Scientist: The target is a JAB domain-containing protein from Bacteroidota, possibly just one domain of it: MVGKELIYKLSNDGRIKLSSNVLITMDGFIQREETTPESGGVLLGRFIKYSKDIVIDKISVPMKDDICTRYSFKRLSLGHQKMIDEEWTQSKGTCNYLGEWHTHPEEFPIPSNVDTRNWKRKLKSDVFSARFLYFIIVGMTEIKIWEGDRRTLEIKQLLKIIYGNT

The starting minibinder is: DDDDDDDDDDASKRDRSIVFGGFDPRDPDAPEQMKAAFEEFLESQGFDLDDPEDREQLEALTRRFRRRRRLLKKFVAELRRQ

In silico complex, binder last:
């Protein structure tokens, strides 16, 4: 069975793709029930050689020391950084930290003021070479993604690219 | 006032910073980019060199940085041989 992927347009006219395995993993954490906790993790992926394109093809998921409540996910485990380090080493530097994801219980996710402050804090304090981080919110029916600019602290929603209907 | 003060009051409940998120060895300048990013990070942390705990943290971070940058230089060199 062919899995779906999602593709969004970058501010520089390139594309960012969420691979099917990432989407399948995120689907398992969707807050479909009133008691389902908020979940999240880090995004890993690759800058495609000779293009402006990016692929997110690995993510972390909640770990033992993380705190997951109905309305909050706190990424506290050292395991997320460990995964980033291991994937970077195993890929000889081609698999990189690209940002973070979390879930919301609504259909069409909108970042809260707390989300926006946390994203800006990560743009300021995290150590990485790229100019941008990507932030994903997984809603009940839609997945939205934002591009955060490290230098301006501007956060811009990226538009989904929809390829033809059948 | 003071979303900043509230956020700082409970650092144990905030997400951990990603200290070394990635540097792509296909860019031959990546080791110098890593050095610049690390120096900027250290400046943002406001370490007090008169505080022995801060000195120990700075030394530990510096050792991790040197090891990571050495590995990155190795990856850059491996790609150049191909």

Where do they meet?

Colleague: A binder loop, from Arg14 to Arg26, hydrogen-bonds to the backbone of target Arg75, Tyr97, Val127 and Ser129. The binder's first helix touches target Val127, and its second lies against target Asp85, Trp88 and Lys92. All structures and binding effects here are computed, not measured.

Scientist: What does the binder change p.Arg64Ile + p.Phe75Trp do?

Colleague: Predicted binding is weaker. In the second helix, Trp75 adds target Thr89 to its contacts, while Ile64 loses arginine's light contact with target Gln81 and Asp85. Removing a positive charge near that aspartate may be the cost. The start remains the parent sequence, the best so far, on which the next step builds.

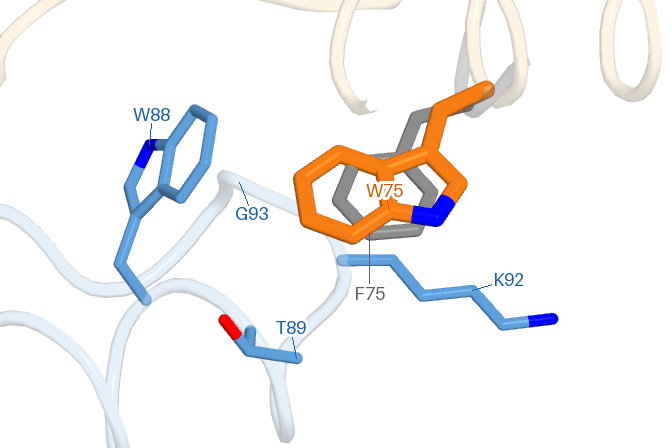
Binder p.Phe75Trp, old side chain gray and new orange, with target Trp88, Thr89 and Lys92 in blue. Throughout, dashed lines are the polar contacts of just the one model drawn; the discussion ignores those that don't recur across predictions.

Scientist: And p.Ala37Gln + p.Phe75Trp?

Colleague: This is predicted to bind more tightly and becomes the parent sequence. Ala37, in the first helix, only grazes the target, whereas the longer, polar glutamine hydrogen-bonds to target Arg150 and the Phe128 backbone. Trp75 again reaches target Thr89. Either change could contribute.

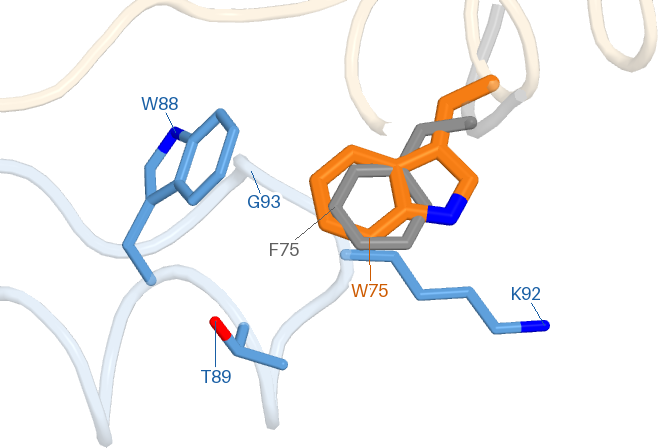
Binder p.Phe75Trp beside target Trp88, Thr89, Lys92 and Gly93.

Scientist: What about p.Arg16Lys + p.Phe20Leu + p.Phe41Met + p.Leu71Met?

Colleague: It scores far below the parent sequence. Both methionines keep the old contacts and Leu20 rests on target Val127, but Lys16 loses arginine's hydrogen bonds to target Arg75 and Leu76. Binder Arg14 and Asp15 also lose contacts, suggesting that this end of the loop comes loose.

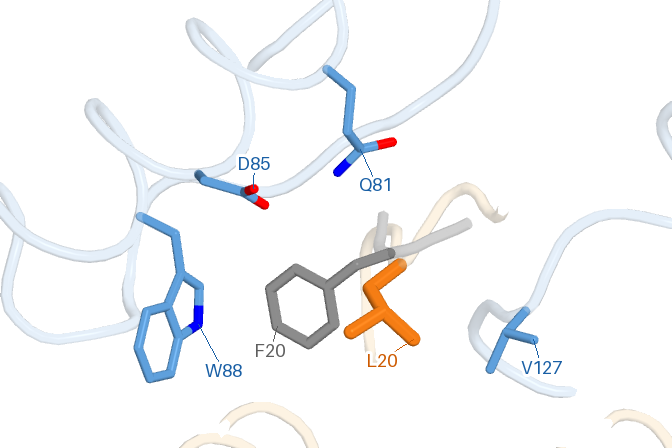
Binder p.Phe20Leu with target Gln81, Trp88 and Val127.

Scientist: How does p.Asp2Glu + p.Phe20Leu + p.Asp24Ser + p.Phe41Tyr fare?

Colleague: The modelled interaction gets stronger, and all four changes carry forward. Position 20 trades a backbone hydrogen bond to target Gln81 for one with the Val127 backbone, and binder Gly22 gains one to target Ser129. Glu2 makes no lasting contact, Ser24 stays peripheral, and Tyr41 still meets target Val127. The loop may sit better, though no single change can be credited.

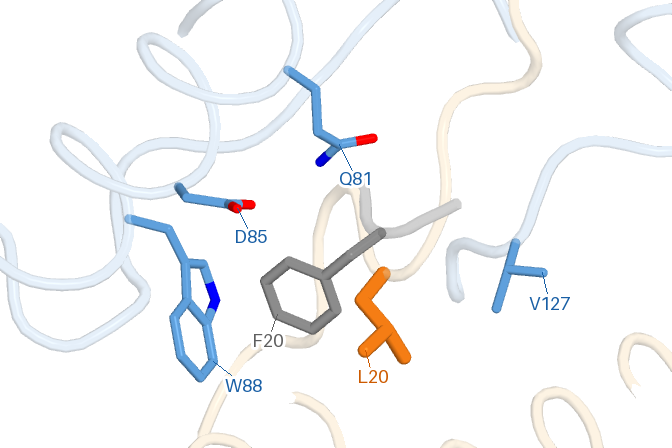
Binder p.Phe20Leu with target Gln81, Asp85 and Val127.

Scientist: What happens with p.Arg14Glu + p.Val19Lys + p.Ser24Met + p.Phe38Tyr?

Colleague: Predicted binding is far weaker, with no reliable placement of the binder. In the parent sequence, Val19 lies against target Val127, so lysine may bring charge into a nonpolar contact. Without trustworthy new contacts, that is conjecture.

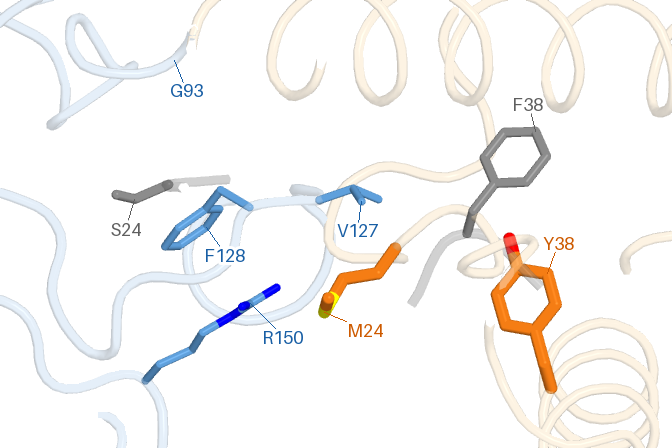
Binder p.Ser24Met + p.Phe38Tyr, overlaid on the earlier pose, with target Gly93, Val127 and Phe128.

Scientist: And p.Leu20Glu + p.Ser24Asp + p.Arg26Phe + p.Glu78Asp?

Colleague: It scores far lower, and its position on the target is uncertain. Binder Arg26 normally hydrogen-bonds to the backbone of target Phe47, which a phenylalanine side chain cannot do. Charge at position 20 may also hurt, but this step cannot separate the causes.

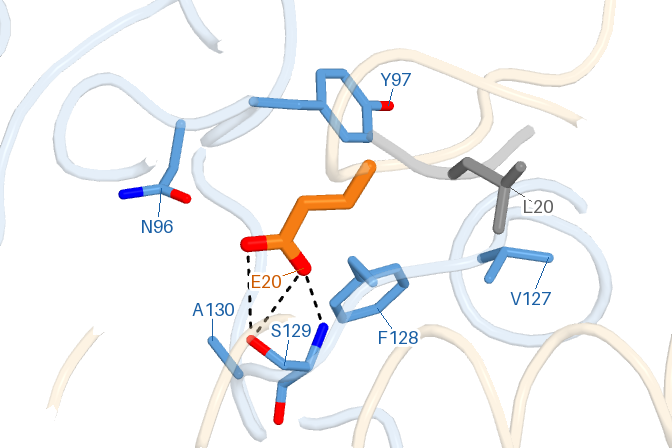
Binder p.Leu20Glu with target Tyr97, Val127 and Phe128.

Scientist: What comes of p.Ser17Ile + p.Ser24Asp + p.Arg26Tyr + p.Trp75Ile?

Colleague: The modelled interaction gets much weaker, again without a dependable arrangement. The binder gives up Arg26 and the broad Trp75 ring that covers target Trp88, Thr89, Lys92 and Gly93. Either loss could matter.

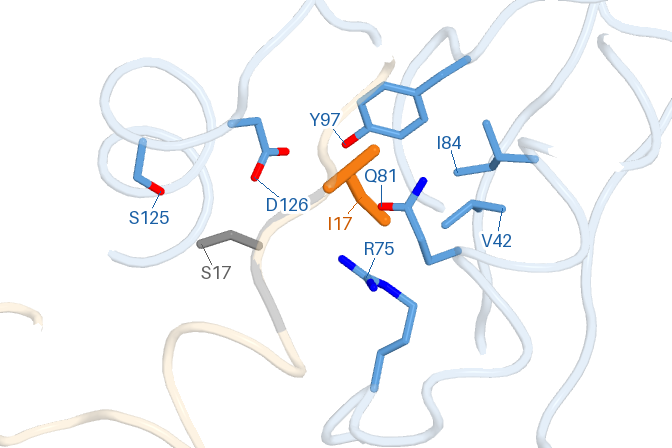
Binder p.Ser17Ile with target Arg75, Gln81 and Asp126.

Scientist: How about p.Asp9Glu + p.Ile18Leu + p.Gly22Ser + p.Leu72Arg?

Colleague: It is predicted to bind much more weakly, and the binder shifts. Ile18 nestles among target Arg75, Ile84, Tyr97 and Asp126, whereas Leu18 touches only Val127. Ser22 loses backbone pairing with target Ser129, and charged Arg72 hardly reaches target Trp88. Position 9 stays outside the interface, so the other changes are likelier causes.

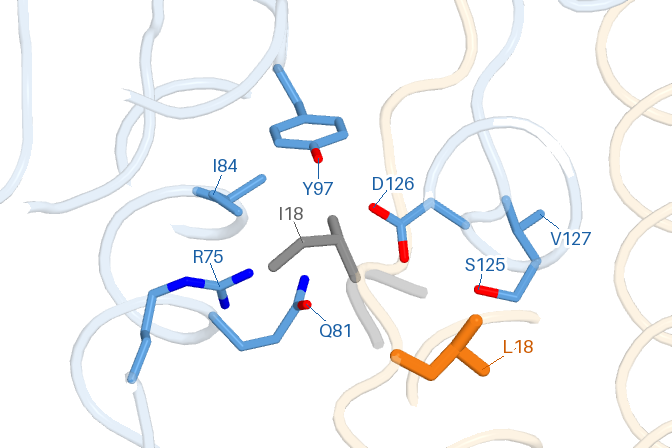
Binder p.Ile18Leu with target Arg75, Ile84, Tyr97 and Val127.

Scientist: What does p.Met34Val + p.Glu78Asp do?

Colleague: Predicted binding is much weaker. Met34 reaches from the first helix to target Trp88, and valine does not. Asp78 loses only a faint contact with target Lys92. Binder Phe23 also leaves target Val127 and Phe128, so the long methionine may support a shared hydrophobic cluster.

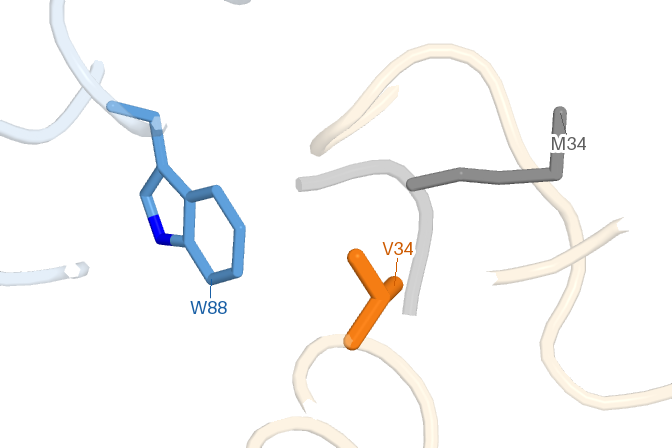
Binder p.Met34Val near target Trp88, with the old binder overlaid on the new pose.

Scientist: And p.Arg16Leu + p.Ser17Asn + p.Tyr41Lys + p.Arg64Met?

Colleague: That scores below the parent sequence. Leu16 loses the hold on target Arg75, Leu76 and Leu78, and neutral Met64 cannot keep arginine's salt bridge with target Asp85. Asn17 stays marginal. Lys41 adds a hydrogen bond to the backbone of target Ser125, apparently too little to compensate.

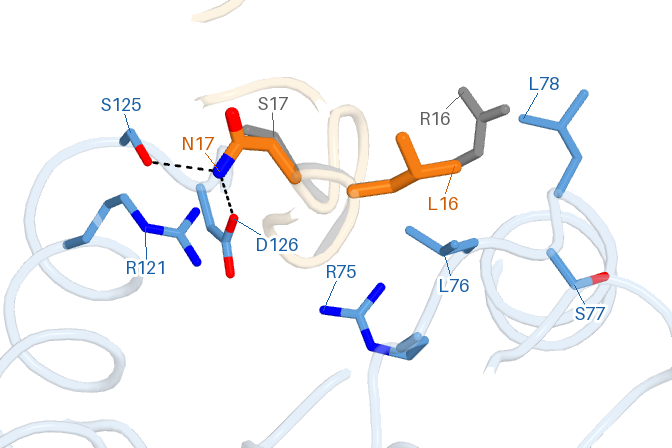
Binder p.Arg16Leu + p.Ser17Asn with target Arg75, Leu76, Leu78 and Asp126.

Scientist: What about p.Ser12Met + p.Val19Trp?

Colleague: The modelled interaction is far weaker. Trp19 keeps valine's contacts with target Gln81 and Val127, position 12 loses a glancing contact with target Leu76, and binder Phe23 leaves target Val127. These small differences do not explain so large a drop.

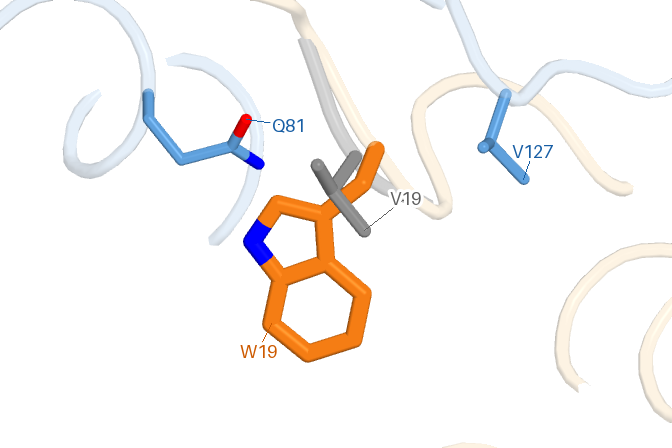
Binder p.Val19Trp with target Gln81 and Val127.

Scientist: How does p.Ile18Leu + p.Arg26Lys compare?

Colleague: It scores far below the parent sequence. Leu18 again touches only target Val127, losing isoleucine's wider packing and backbone hydrogen bonds. Lys26 keeps the charge but loses the bond to target Phe47. Both changes look conservative, yet isoleucine's branching near the backbone, arginine's hydrogen-bonding reach, or both seem to matter.

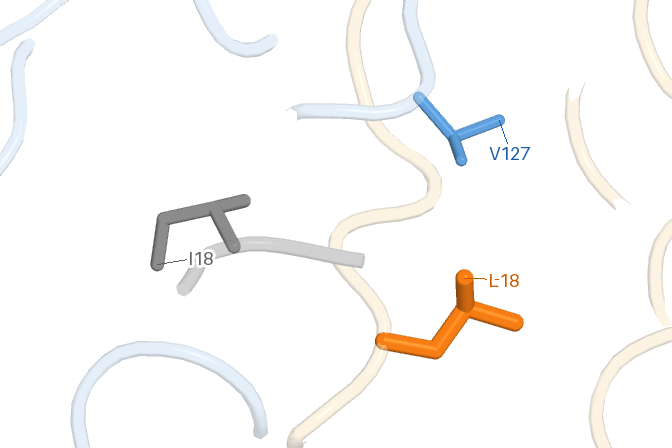
Binder p.Ile18Leu near target Val127, with the old binder overlaid on the new pose.

Scientist: And p.Lys13Val + p.Phe23Arg?

Colleague: Predicted binding is far weaker, and no convincing complex emerges. In the parent sequence, Lys13 merely brushes target Lys74, while Phe23 lies against target Val127, Phe128 and Ser129. Putting a charge on that largely nonpolar patch is the likelier problem.

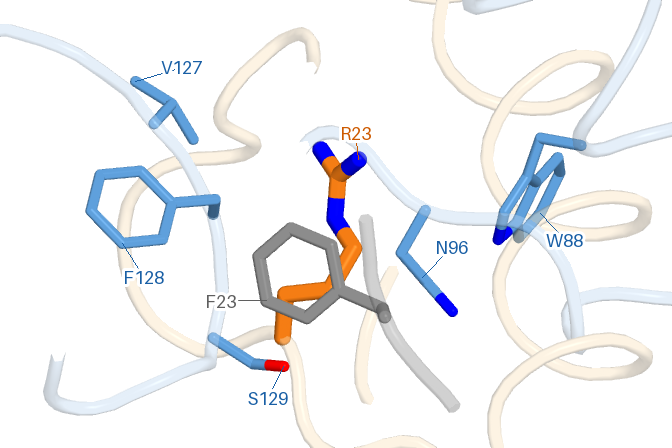
Binder p.Phe23Arg, overlaid on the earlier pose, with target Trp88, Val127 and Phe128.

Scientist: What happens with p.Asp6Glu + p.Leu20Gly?

Colleague: It is predicted to bind far more weakly and cannot be placed with confidence. Asp6 has no stable target contact to lose, but Leu20 pairs with the backbone of target Val127. Glycine may make the loop too flexible to hold that shape.

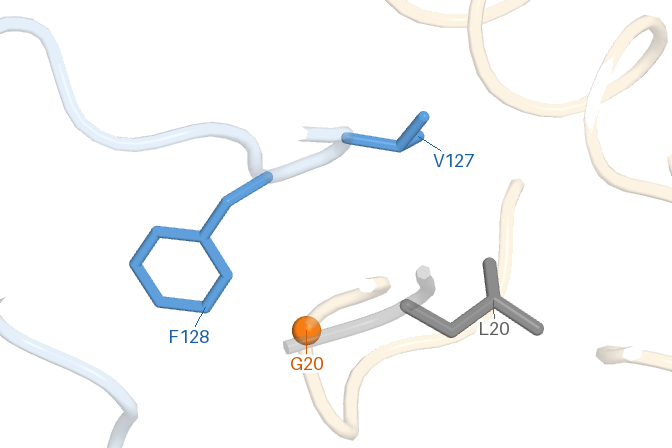
Binder p.Leu20Gly with target Val127 and Phe128.

Scientist: What about p.Gly21Leu + p.Ser24Asn?

Colleague: The modelled interaction gets much weaker. Leu21 gains packing against target Ile84, Tyr97 and Phe128 but loses glycine's backbone bond to Tyr97. Its binder neighbours also lose backbone pairing with target Val127 and Ser129, while Asn24 stays peripheral. The added bulk probably pries the loop away.

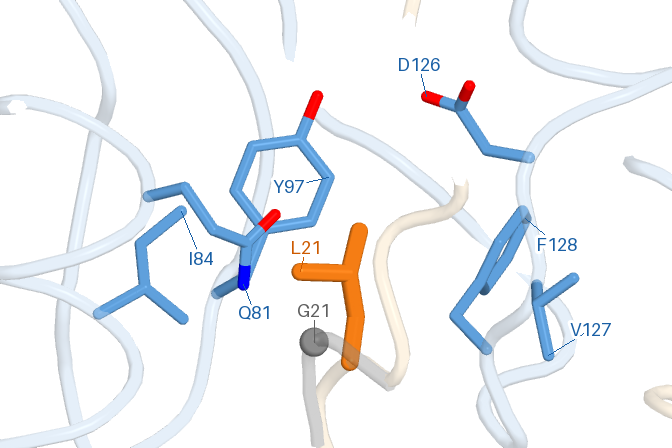
Binder p.Gly21Leu with target Ile84, Tyr97 and Phe128.

Scientist: And p.Asp15Glu + p.Ser24Asp?

Colleague: Predicted binding is weaker. The longer Glu15 keeps the salt bridge with target Lys122 and remains near the like-charged target Glu100, but its packing moves from Lys122 to Lys74. Asp24 gains contact with target Phe47, while binder Arg16 and Phe23 lose some contacts. These mixed effects give no clear cause.

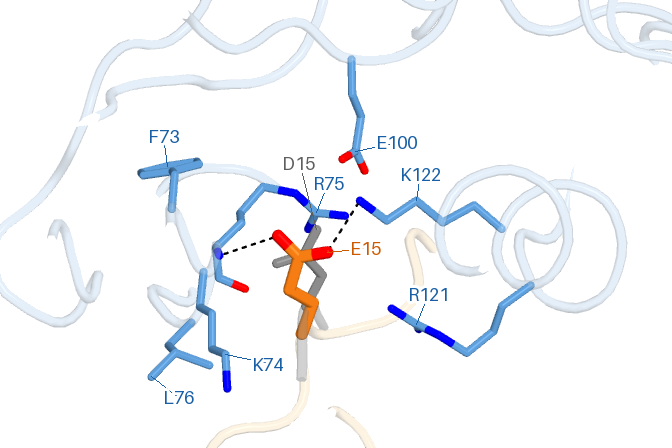
Binder p.Asp15Glu with target Lys74, Arg75, Glu100 and Lys122.

Scientist: What does p.Gln37Met + p.Tyr41Glu do?

Colleague: It scores far lower. Methionine cannot replace glutamine's hydrogen bonds to target Phe128 and Arg150, and Glu41 only skims target Val127, where the ring used to rest. The first helix seems to lose both a polar and a nonpolar match.

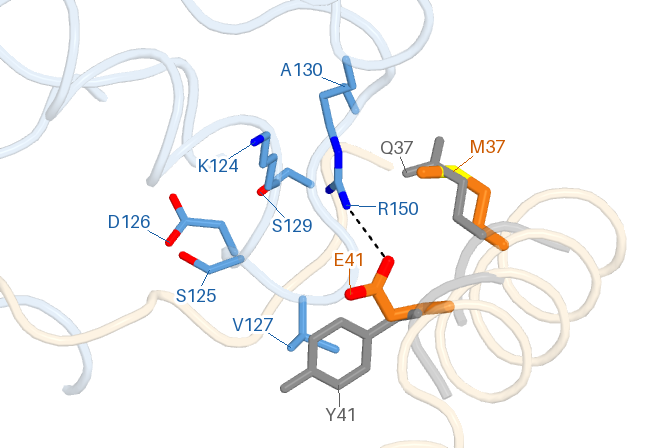
Binder p.Gln37Met + p.Tyr41Glu near target Val127 and Arg150, with the old binder overlaid on the new pose.

Scientist: How about p.Asp15Asn + p.Ser17Leu + p.Leu72Val + p.Glu78Lys?

Colleague: It is predicted to bind much more weakly. Neutral Asn15 loses the salt bridge with target Lys122. The binder shifts, with Leu17 taking Ile18's place against target Ile84 and Tyr97, and binder Arg16 losing its bonds to target Arg75. Val72 still meets target Trp88, and Lys78 makes no lasting contact. The loop appears to slip out of register.

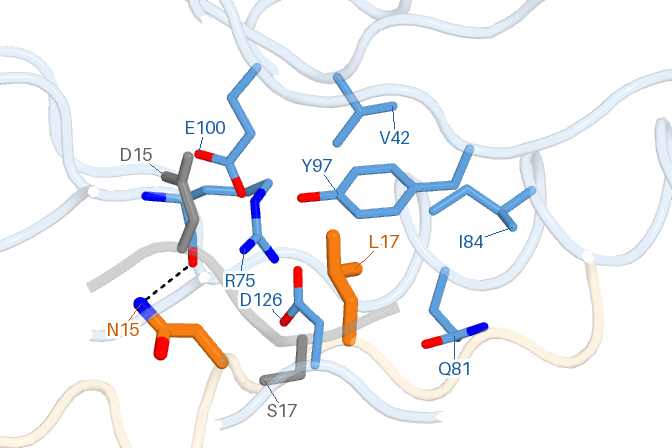
Binder p.Asp15Asn + p.Ser17Leu near target Arg75, Ile84 and Tyr97, with the old binder overlaid on the new pose.

Scientist: Which design is best overall?

Colleague: The one carrying p.Asp2Glu + p.Phe20Leu + p.Asp24Ser + p.Ala37Gln + p.Phe41Tyr + p.Phe75Trp. It is predicted to bind far more tightly than the start, with a confidently modelled interface. Its sequence is: DEDDDDDDDDASKRDRSIVLGGFSPRDPDAPEQMKAQFEEYLESQGFDLDDPEDREQLEALTRRFRRRRRLLKKWVAELRRQ

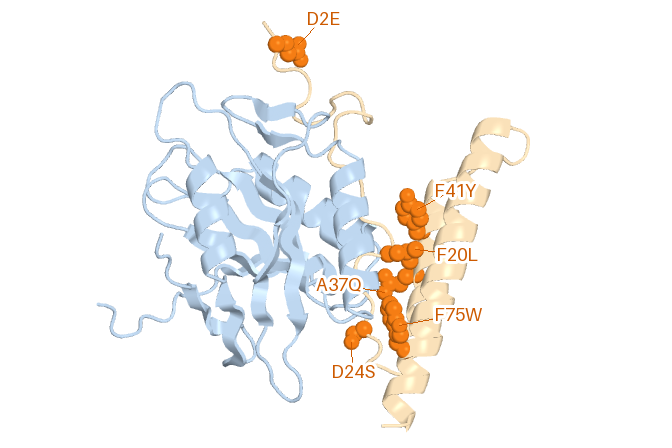
The final complex, target pale blue and binder pale orange, with side chains that differ from the start as orange spheres.

Scientist: So what does this target want from a binder?

Colleague: Every step combines changes, so individual preferences are inferences. The predictions favor a loop whose backbone pairs with target Arg75, Tyr97, Val127 and Ser129. On the binder, that goes with branched Ile18, compact Val19, leucine at 20, glycines at 21 and 22, and aromatic Phe23. At the loop's ends, they favor Asp15 for target Lys122, and arginines at 16 and 26 to hydrogen-bond to the target backbone.

From the helices, they favor roomy nonpolar residues at 34, 72 and 75 around target Trp88, a ring at 41 on target Val127, glutamine at 37 for target Phe128 and Arg150, and arginines at 64 and 68 facing target Asp85.

They argue against bulk at binder position 21, large nonpolar residues at 17, glycine at 20, and charges on the nonpolar contacts. Even swapping isoleucine for leucine, or arginine for lysine, deserves caution in this loop, and extra packing appears to be a poor trade for its backbone hydrogen bonds.